Student: The target is the head-tail adaptor protein.

Target sequence: MNKSSITTMNQLNNPARFNKLVHYEELKEYQNDDGHWIEGWKKSDLGTTYAQIRNIRGNEFIMAGAAQAKISARINTRYRKDVEEKYYELGEKLRLNYKGRIFEIEYLNNLEEKNIEHEFIVNEVR

Starting minibinder: NSKSQKKLIRIFFKIYSKVLNLIDEKGDGVNPEEVKEFIREEVKKHGGDNDELMKALLSYFEEYFEDLR

In silico complex, binder last:
Amino acid sequence: MNKSSITTMNQLNNPARFNKLVHYEELKEYQNDDGHWIEGWKKSDLGTTYAQIRNIRGNEFIMAGAAQAKISARINTRYRKDVEEKYYELGEKLRLNYKGRIFEIEYLNNLEEKNIEHEFIVNEVR
Amino acid sequence: NSKSQKKLIRIFFKIYSKVLNLIDEKGDGVNPEEVKEFIREEVKKHGGDNDELMKALLSYFEEYFEDLR
Repeated sequence: MNKSSITTMNQLNNPARFNKLVHYEELKEYQNDDGHWIEGWKKSDLGTTYAQIRNIRGNEFIMAGAAQAKISARINTRYRKDVEEKYYELGEKLRLNYKGRIFEIEYLNNLEEKNIEHEFIVNEVR
Repeated sequence: NSKSQKKLIRIFFKIYSKVLNLIDEKGDGVNPEEVKEFIREEVKKHGGDNDELMKALLSYFEEYFEDLR
């Protein structure tokens, strides 16, 4: 493998690019002081992970005959099986938080199905 | 409507993510025509003859490359 190929592979797996600490949140039901069930976003047992956050140009897509899709960023992390399982269990009730910026998950991709890196396609909520 | 639309959106984002990763891998050497052909192949593989899915992905990435100029 020549030096150029090694550099390309190293950039794809370069841990320095995962330099933003994000935490997972879950939408949970709980009783308030009056005994009423309410919903609220709470920190997830999944904890934190270091991520690469890259903004995406073009915030909105409309497919004719299909539902409107929104995206605003790509968030890449190391693969974590527990995160993947929680996303498939919770769907919209799992989100990412970076310094108070809230990212709803539109799609979770296990890159090349290699169990090495996750890519979250996300929409930032204002 | 909702089950069919959810499947279509999932296929869209699957292909979208694959295309973004192809672009990342190619870096400055990315060829827009190669990317368009990859999109056509992926849509046929996962979306069949869905012209609307094809148009949406091709249109998005045509704009993507225009914005890079």

Every structure and outcome here is a prediction, and none rests on binding measurements.

What happens when the binder's lysine 14 goes to glutamate and glutamate 25 to arginine?

Tutor: The pair is predicted to be tolerated, with no clear gain. Position 14 rests against the target's Tyr107 with either charge. Arg25 adds a salt bridge to target Glu112, and binder Asp67 gains one to target Arg57, yet these bring no net benefit. The starting design remains the template, the best design so far, on which each round builds.

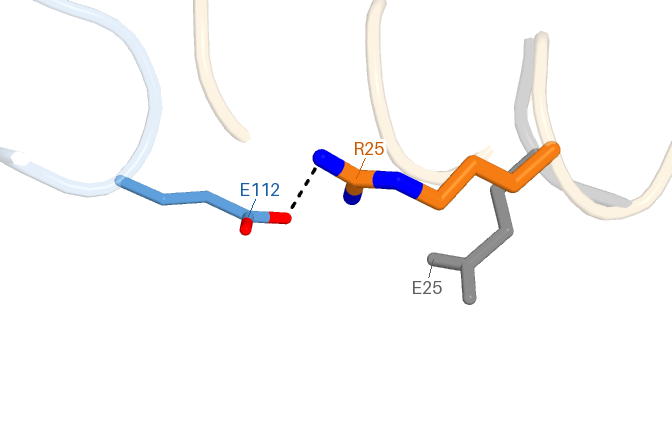
Glutamate 25 to arginine beside target Glu112, with the old side chain gray, the new one orange and the target blue. Throughout, dashed lines are the polar contacts of just the one model drawn; the description keeps to bonds found in a majority of the models.

Student: What about tyrosine 16 to phenylalanine with leucine 20 to methionine?

Tutor: This is far superior by the score and becomes the template. Phe16 keeps tyrosine's contacts with the target's Ile56, Ile71 and Ile121, while Met20, like leucine, lies against target Arg74. Removing a hydroxyl may suit that greasy patch, and flexible methionine may fit better along the arginine, but their contributions cannot be separated.

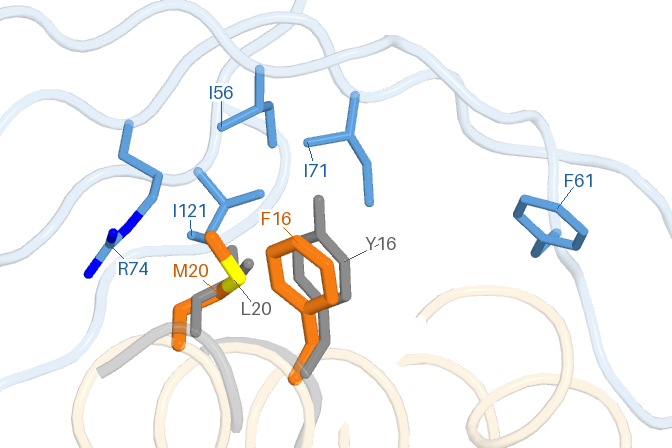
Tyrosine 16 to phenylalanine and leucine 20 to methionine, with target Ile56, Phe61, Ile71, Arg74 and Ile121.

Student: And methionine 20 to aspartate with glutamate 25 to tyrosine?

Tutor: That is expected to hurt badly. Asp20 forms a salt bridge with target Arg74, and Tyr25 trades a like-charge neighbor, target Glu112, for contact with target Met9. However, the binder shifts, and its Phe12 loses the target's Phe61 and Met63. The lost hydrophobic packing may outweigh the new attractions.

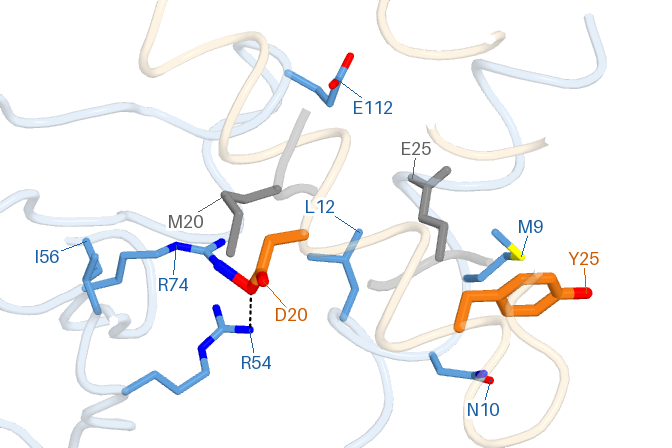
Methionine 20 to aspartate and glutamate 25 to tyrosine, with target Met9, Arg74 and Glu112.

Student: How do isoleucine 9 to valine and serine 17 to glutamine fare?

Tutor: They underperform in silico. Val9 loses isoleucine's glancing contact with target Met63. Gln17 keeps serine's hydrogen bonds to the target's Asn109 and Glu119, but binder Asn21 switches its hydrogen bond from Glu119 to target Arg74. The longer side chain may disturb this polar network.

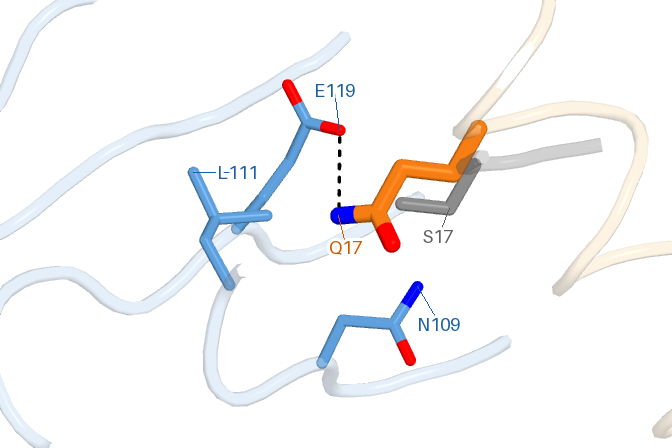
Serine 17 to glutamine, with target Asn109, Leu111 and Glu119.

Student: Suppose serine 17 goes to leucine, serine 59 to methionine and glutamate 63 to tyrosine?

Tutor: The set is disfavored by the calculation. Leu17 touches more of the target, including Tyr107 and Ile121, but gives up the hydrogen bonds to Asn109 and Glu119. On the binder's third helix, Met59 finds no lasting partner and Tyr63 meets target Gly58. Covering polar groups without bonding to them is a plausible cost.

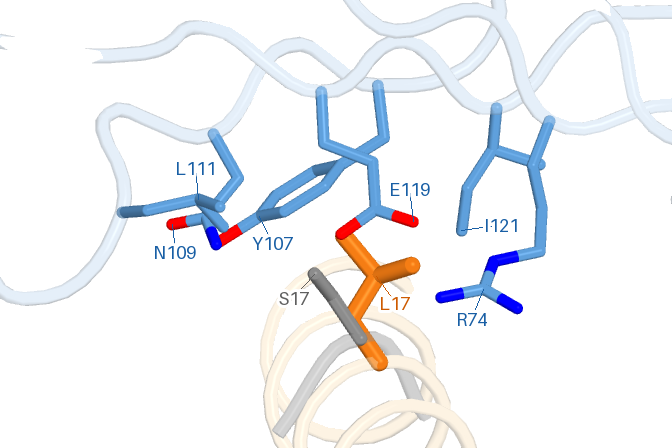
Serine 17 to leucine, with target Tyr107, Asn109, Glu119 and Ile121.

Student: What does isoleucine 9 to lysine do alone?

Tutor: It is predicted to be advantageous and enters the template. Isoleucine only grazes target Met63, whereas lysine settles against it, although binder Asp28 loses its contact with target Ser4. Lysine's long carbon chain may supply reach while leaving its charge exposed to water.

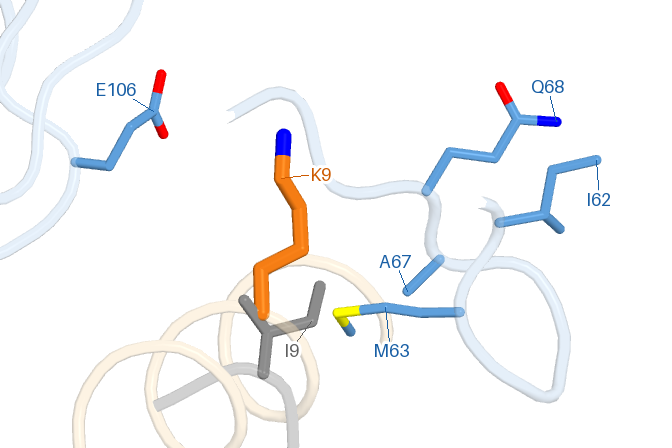
Isoleucine 9 to lysine, with target Met63, Ala67, Gln68 and Glu106.

Student: What comes of leucine 8 to glutamine with aspartate 67 to serine?

Tutor: The result is about level by the score, so the template stays. Leu8 lies against the target's Met63, Ala64 and Ala67, while glutamine merely brushes Ala64. Ser67 drops the salt bridge to target Arg57, and binder Tyr60 loses its hydrogen bond to that residue's backbone. These contacts appear dispensable here.

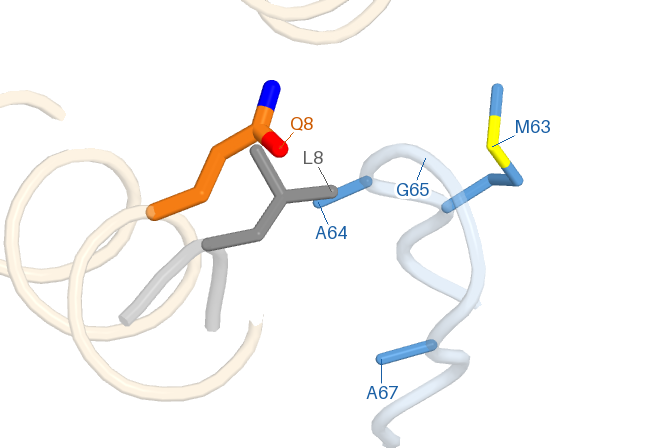
Leucine 8 to glutamine, with target Met63, Ala64, Gly65 and Ala67.

Student: How about phenylalanine 13 to tyrosine, tyrosine 60 to glutamate and arginine 69 to lysine?

Tutor: They are predicted to be tolerated, but are not carried forward. Tyr13 keeps the ring's contacts and adds a hydrogen bond to the backbone of target Lys70. Glu60 still touches target Phe61, and bonds to target Asn59 instead of the Arg57 backbone. Binder position 69 stays off the interface. The effects may be small, or may cancel.

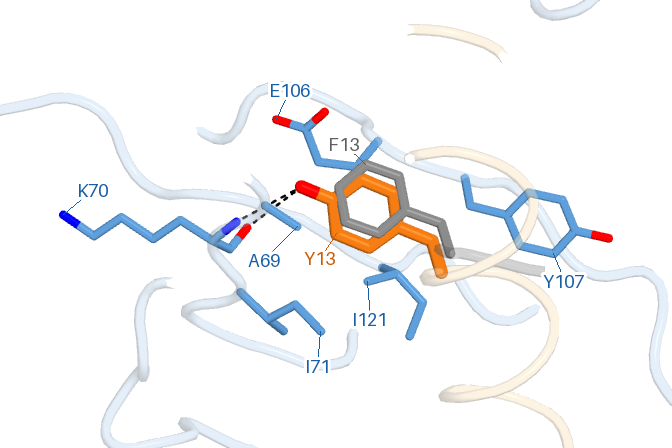
Phenylalanine 13 to tyrosine, with target Ala69, Lys70, Ile71, Glu106, Tyr107 and Ile121.

Student: And leucine 8 to methionine with aspartate 24 to leucine?

Tutor: This round is predicted to be severely damaging. The binder cannot be placed reliably, so its new contacts are unknown. In the template, Leu8 sits by target Met63, and Asp24 forms salt bridges with the target's Arg54 and Arg74. Leucine cannot make those bridges, which makes position 24 the likelier cause, though it is not isolated.

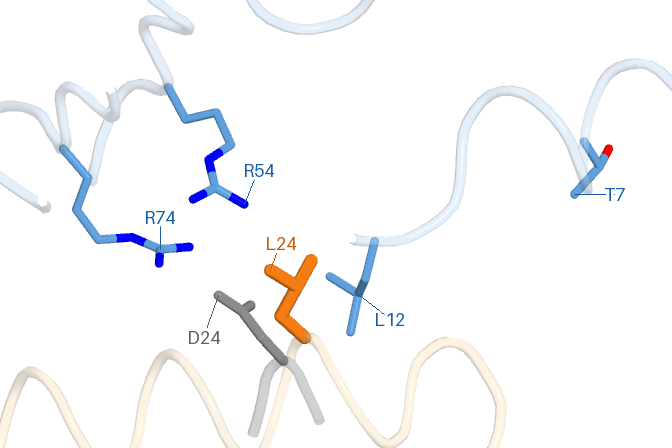
Aspartate 24 to leucine, with target Thr7, Leu12, Arg54 and Arg74.

Student: What follows from asparagine 1 to methionine, phenylalanine 13 to leucine and tyrosine 60 to phenylalanine?

Tutor: Together they are expected to help, and all three join the template. The smaller Leu13 retains the target's Ile71, Glu106 and Tyr107. Phe60 loses the hydrogen bond to the target's Arg57 backbone but touches its Ile56 as well as Phe61. Position 1 remains free, and binder Lys9 gains a salt bridge to target Glu106. A better nonpolar fit and that bridge may both contribute.

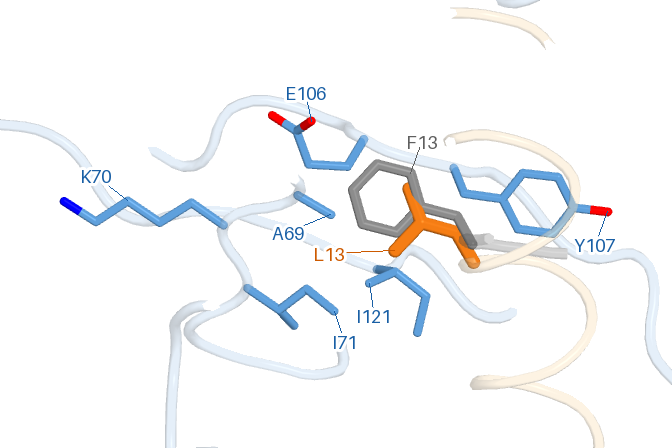
Phenylalanine 13 to leucine, with target Ala69, Ile71, Glu106, Tyr107 and Ile121.

Student: What of phenylalanine 16 to arginine, aspartate 24 to glutamate and glutamate 52 to glutamine?

Tutor: That design is far inferior by the score, and no trustworthy arrangement of the complex emerges. In the template, Phe16 covers the target's isoleucine patch, Asp24 pairs with its arginines and Glu52 touches its Ala64. Putting a charge among the isoleucines is probably costly, though the other replacements may share the blame.

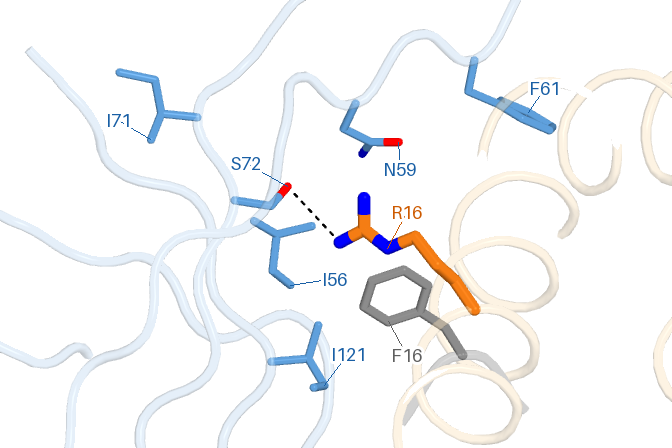
Phenylalanine 16 to arginine, with target Ile56, Phe61, Ile71 and Ile121.

Student: What if aspartate 24 to glutamate comes with glutamate 25 to alanine?

Tutor: The pair underperforms in silico. Glu24 keeps the bridges to target Arg54 and Arg74, and Ala25 removes a negative charge near target Glu112, so the contacts do not explain the decline. Perhaps glutamate's extra length fits less comfortably.

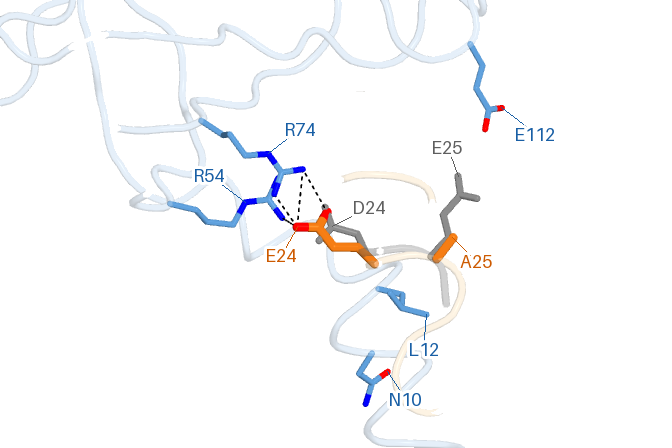
Aspartate 24 to glutamate and glutamate 25 to alanine, with target Arg54, Arg74 and Glu112.

Student: And methionine 20 to threonine with glutamate 25 to glutamine?

Tutor: These are expected to hurt. Thr20 stays against target Arg74 and adds a hydrogen bond to it, while Gln25 replaces the like-charge encounter with target Glu112 with another. Both look attractive, but a short, branched threonine may pack less well than methionine and is generally less suited to a helix.

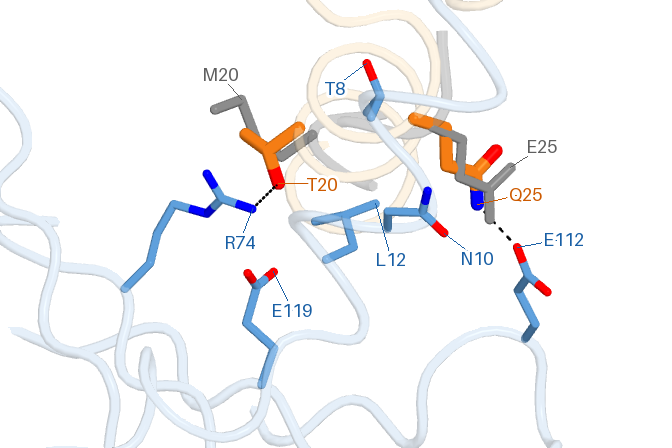
Methionine 20 to threonine and glutamate 25 to glutamine, with target Arg74, Glu112 and Glu119.

Student: How does methionine 1 to leucine fare?

Tutor: It is predicted to be neutral, and the template keeps methionine. This terminal residue goes from having no stable partner to skimming target Ala66, probably too little to matter.

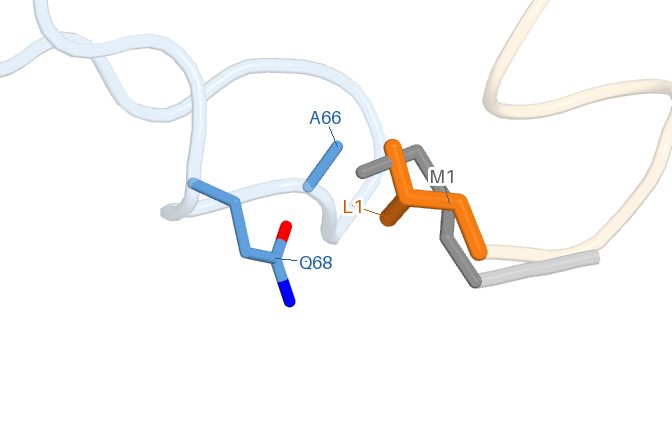
Methionine 1 to leucine, with target Ala66 and Gln68.

Student: What about phenylalanine 12 to tyrosine, aspartate 24 to glutamate and glutamate 25 to lysine?

Tutor: The calculation disfavors this combination. Glu24 holds both target arginines and Lys25 pairs with target Glu112, but the binder moves. Tyr12 keeps only target Phe61, losing phenylalanine's contacts with Met63 and Ala69. Either the added hydroxyl or the longer acid could be responsible, though neither is isolated.

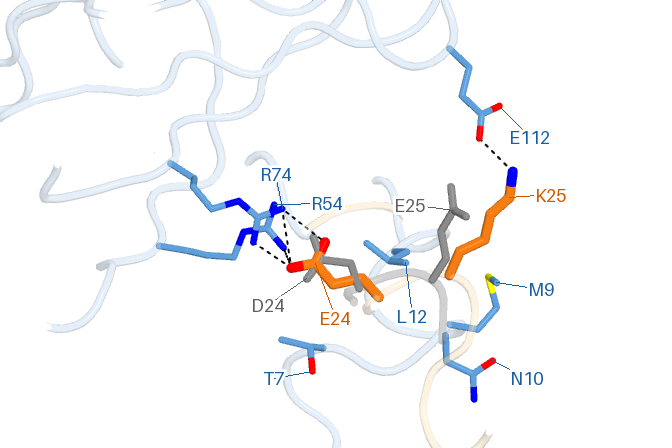
Aspartate 24 to glutamate and glutamate 25 to lysine, with target Thr7, Met9, Leu12, Arg54, Arg74 and Glu112.

Student: And lysine 14 to arginine?

Tutor: It is inferior by the score. Both side chains are positive and both lean on target Tyr107, so the contacts offer no clear reason.

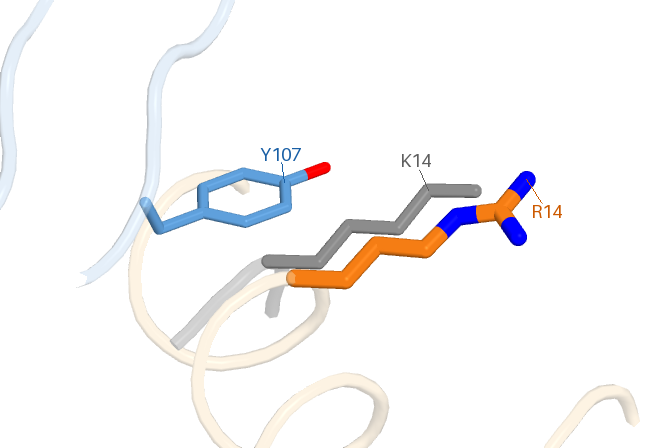
Lysine 14 to arginine, with target Tyr107.

Student: What does serine 17 to glutamine do by itself?

Tutor: That replacement is predicted to be damaging. Gln17 preserves the hydrogen bonds to target Asn109 and Glu119, adds one to the Glu119 backbone and reaches target Tyr107. Meanwhile, binder Asn21 loses contact with target Leu111. Asn21 is disturbed in both rounds with Gln17, suggesting that serine leaves its neighbor more room.

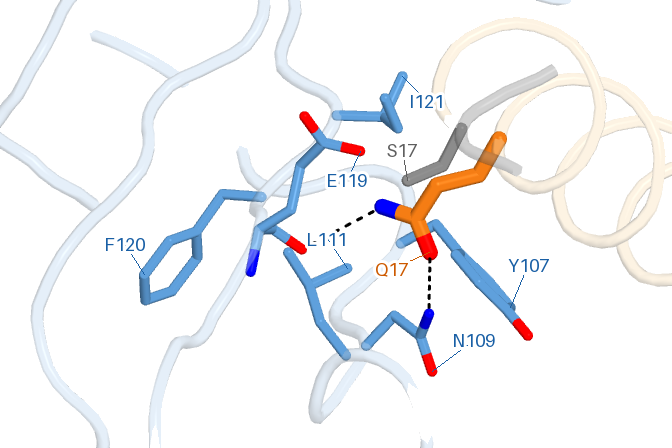
Serine 17 to glutamine, with target Tyr107, Asn109, Leu111, Glu119 and Ile121.

Student: How about glutamate 25 to lysine with aspartate 49 to glycine?

Tutor: This pair outperforms the template in silico and is kept. Lys25 turns a likely repulsion from target Glu112 into a salt bridge. Loop position 49 has no lasting target contact before or after, but binder Glu52 gains a hydrogen bond to the backbone of target Ala64. Earlier rounds with a positive residue at 25 bring no net gain, so glycine may matter too, perhaps by relaxing the loop.

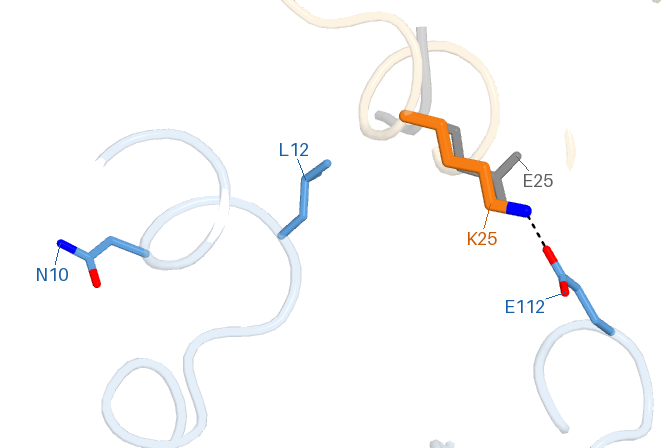
Glutamate 25 to lysine, with target Asn10, Leu12 and Glu112.

Student: Which design is best overall?

Tutor: This last template, which is far superior to the start by the score. It carries Met1, Lys9, Leu13, Phe16, Met20, Lys25, Gly49 and Phe60, and its interface is predicted with confidence.

Final sequence: MSKSQKKLKRIFLKIFSKVMNLIDKKGDGVNPEEVKEFIREEVKKHGGGNDELMKALLSFFEEYFEDLR

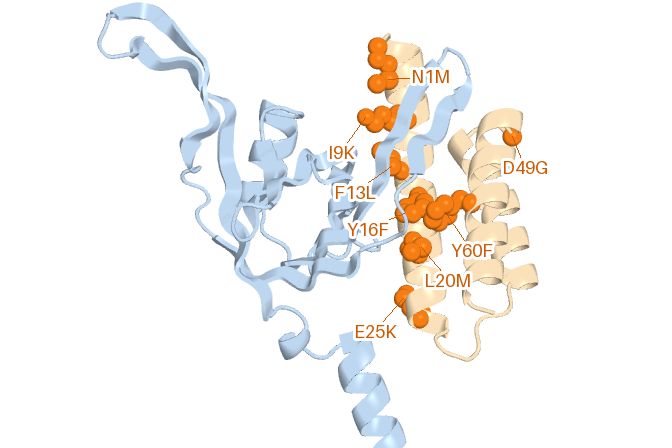
The whole final complex, with the target pale blue, the binder pale orange and side chains that differ from the start as orange spheres.

Student: So what does this target want from a binder?

Tutor: The predictions favor a first helix that lays nonpolar side chains across the target's strands. Binder Phe12 meets the target's Phe61 and Met63, Leu13 its Ile71 and Tyr107, Phe16 its isoleucine patch, and Met20 its Arg74. From the third helix, Phe60 also covers target Phe61.

Around that core, they favor polar residues of matching size and charge: a small Ser17 bonding to target Asn109 and Glu119, Asn21 alongside it, and a short, acidic Asp24 for target Arg54 and Arg74. Lysines at 9 and 25 complement target Glu106 and Glu112. Binder positions 1, 8 and 67 appear more forgiving.

The calculation disfavors glutamine at 17 and arginine at 14 on their own. Judging from combined replacements, it also argues against tyrosine at 12, arginine at 16, leucine at 17, short polar residues at 20, and leucine or glutamate at 24. An extra hydrogen bond or salt bridge is not expected to help if it unsettles the surrounding fit.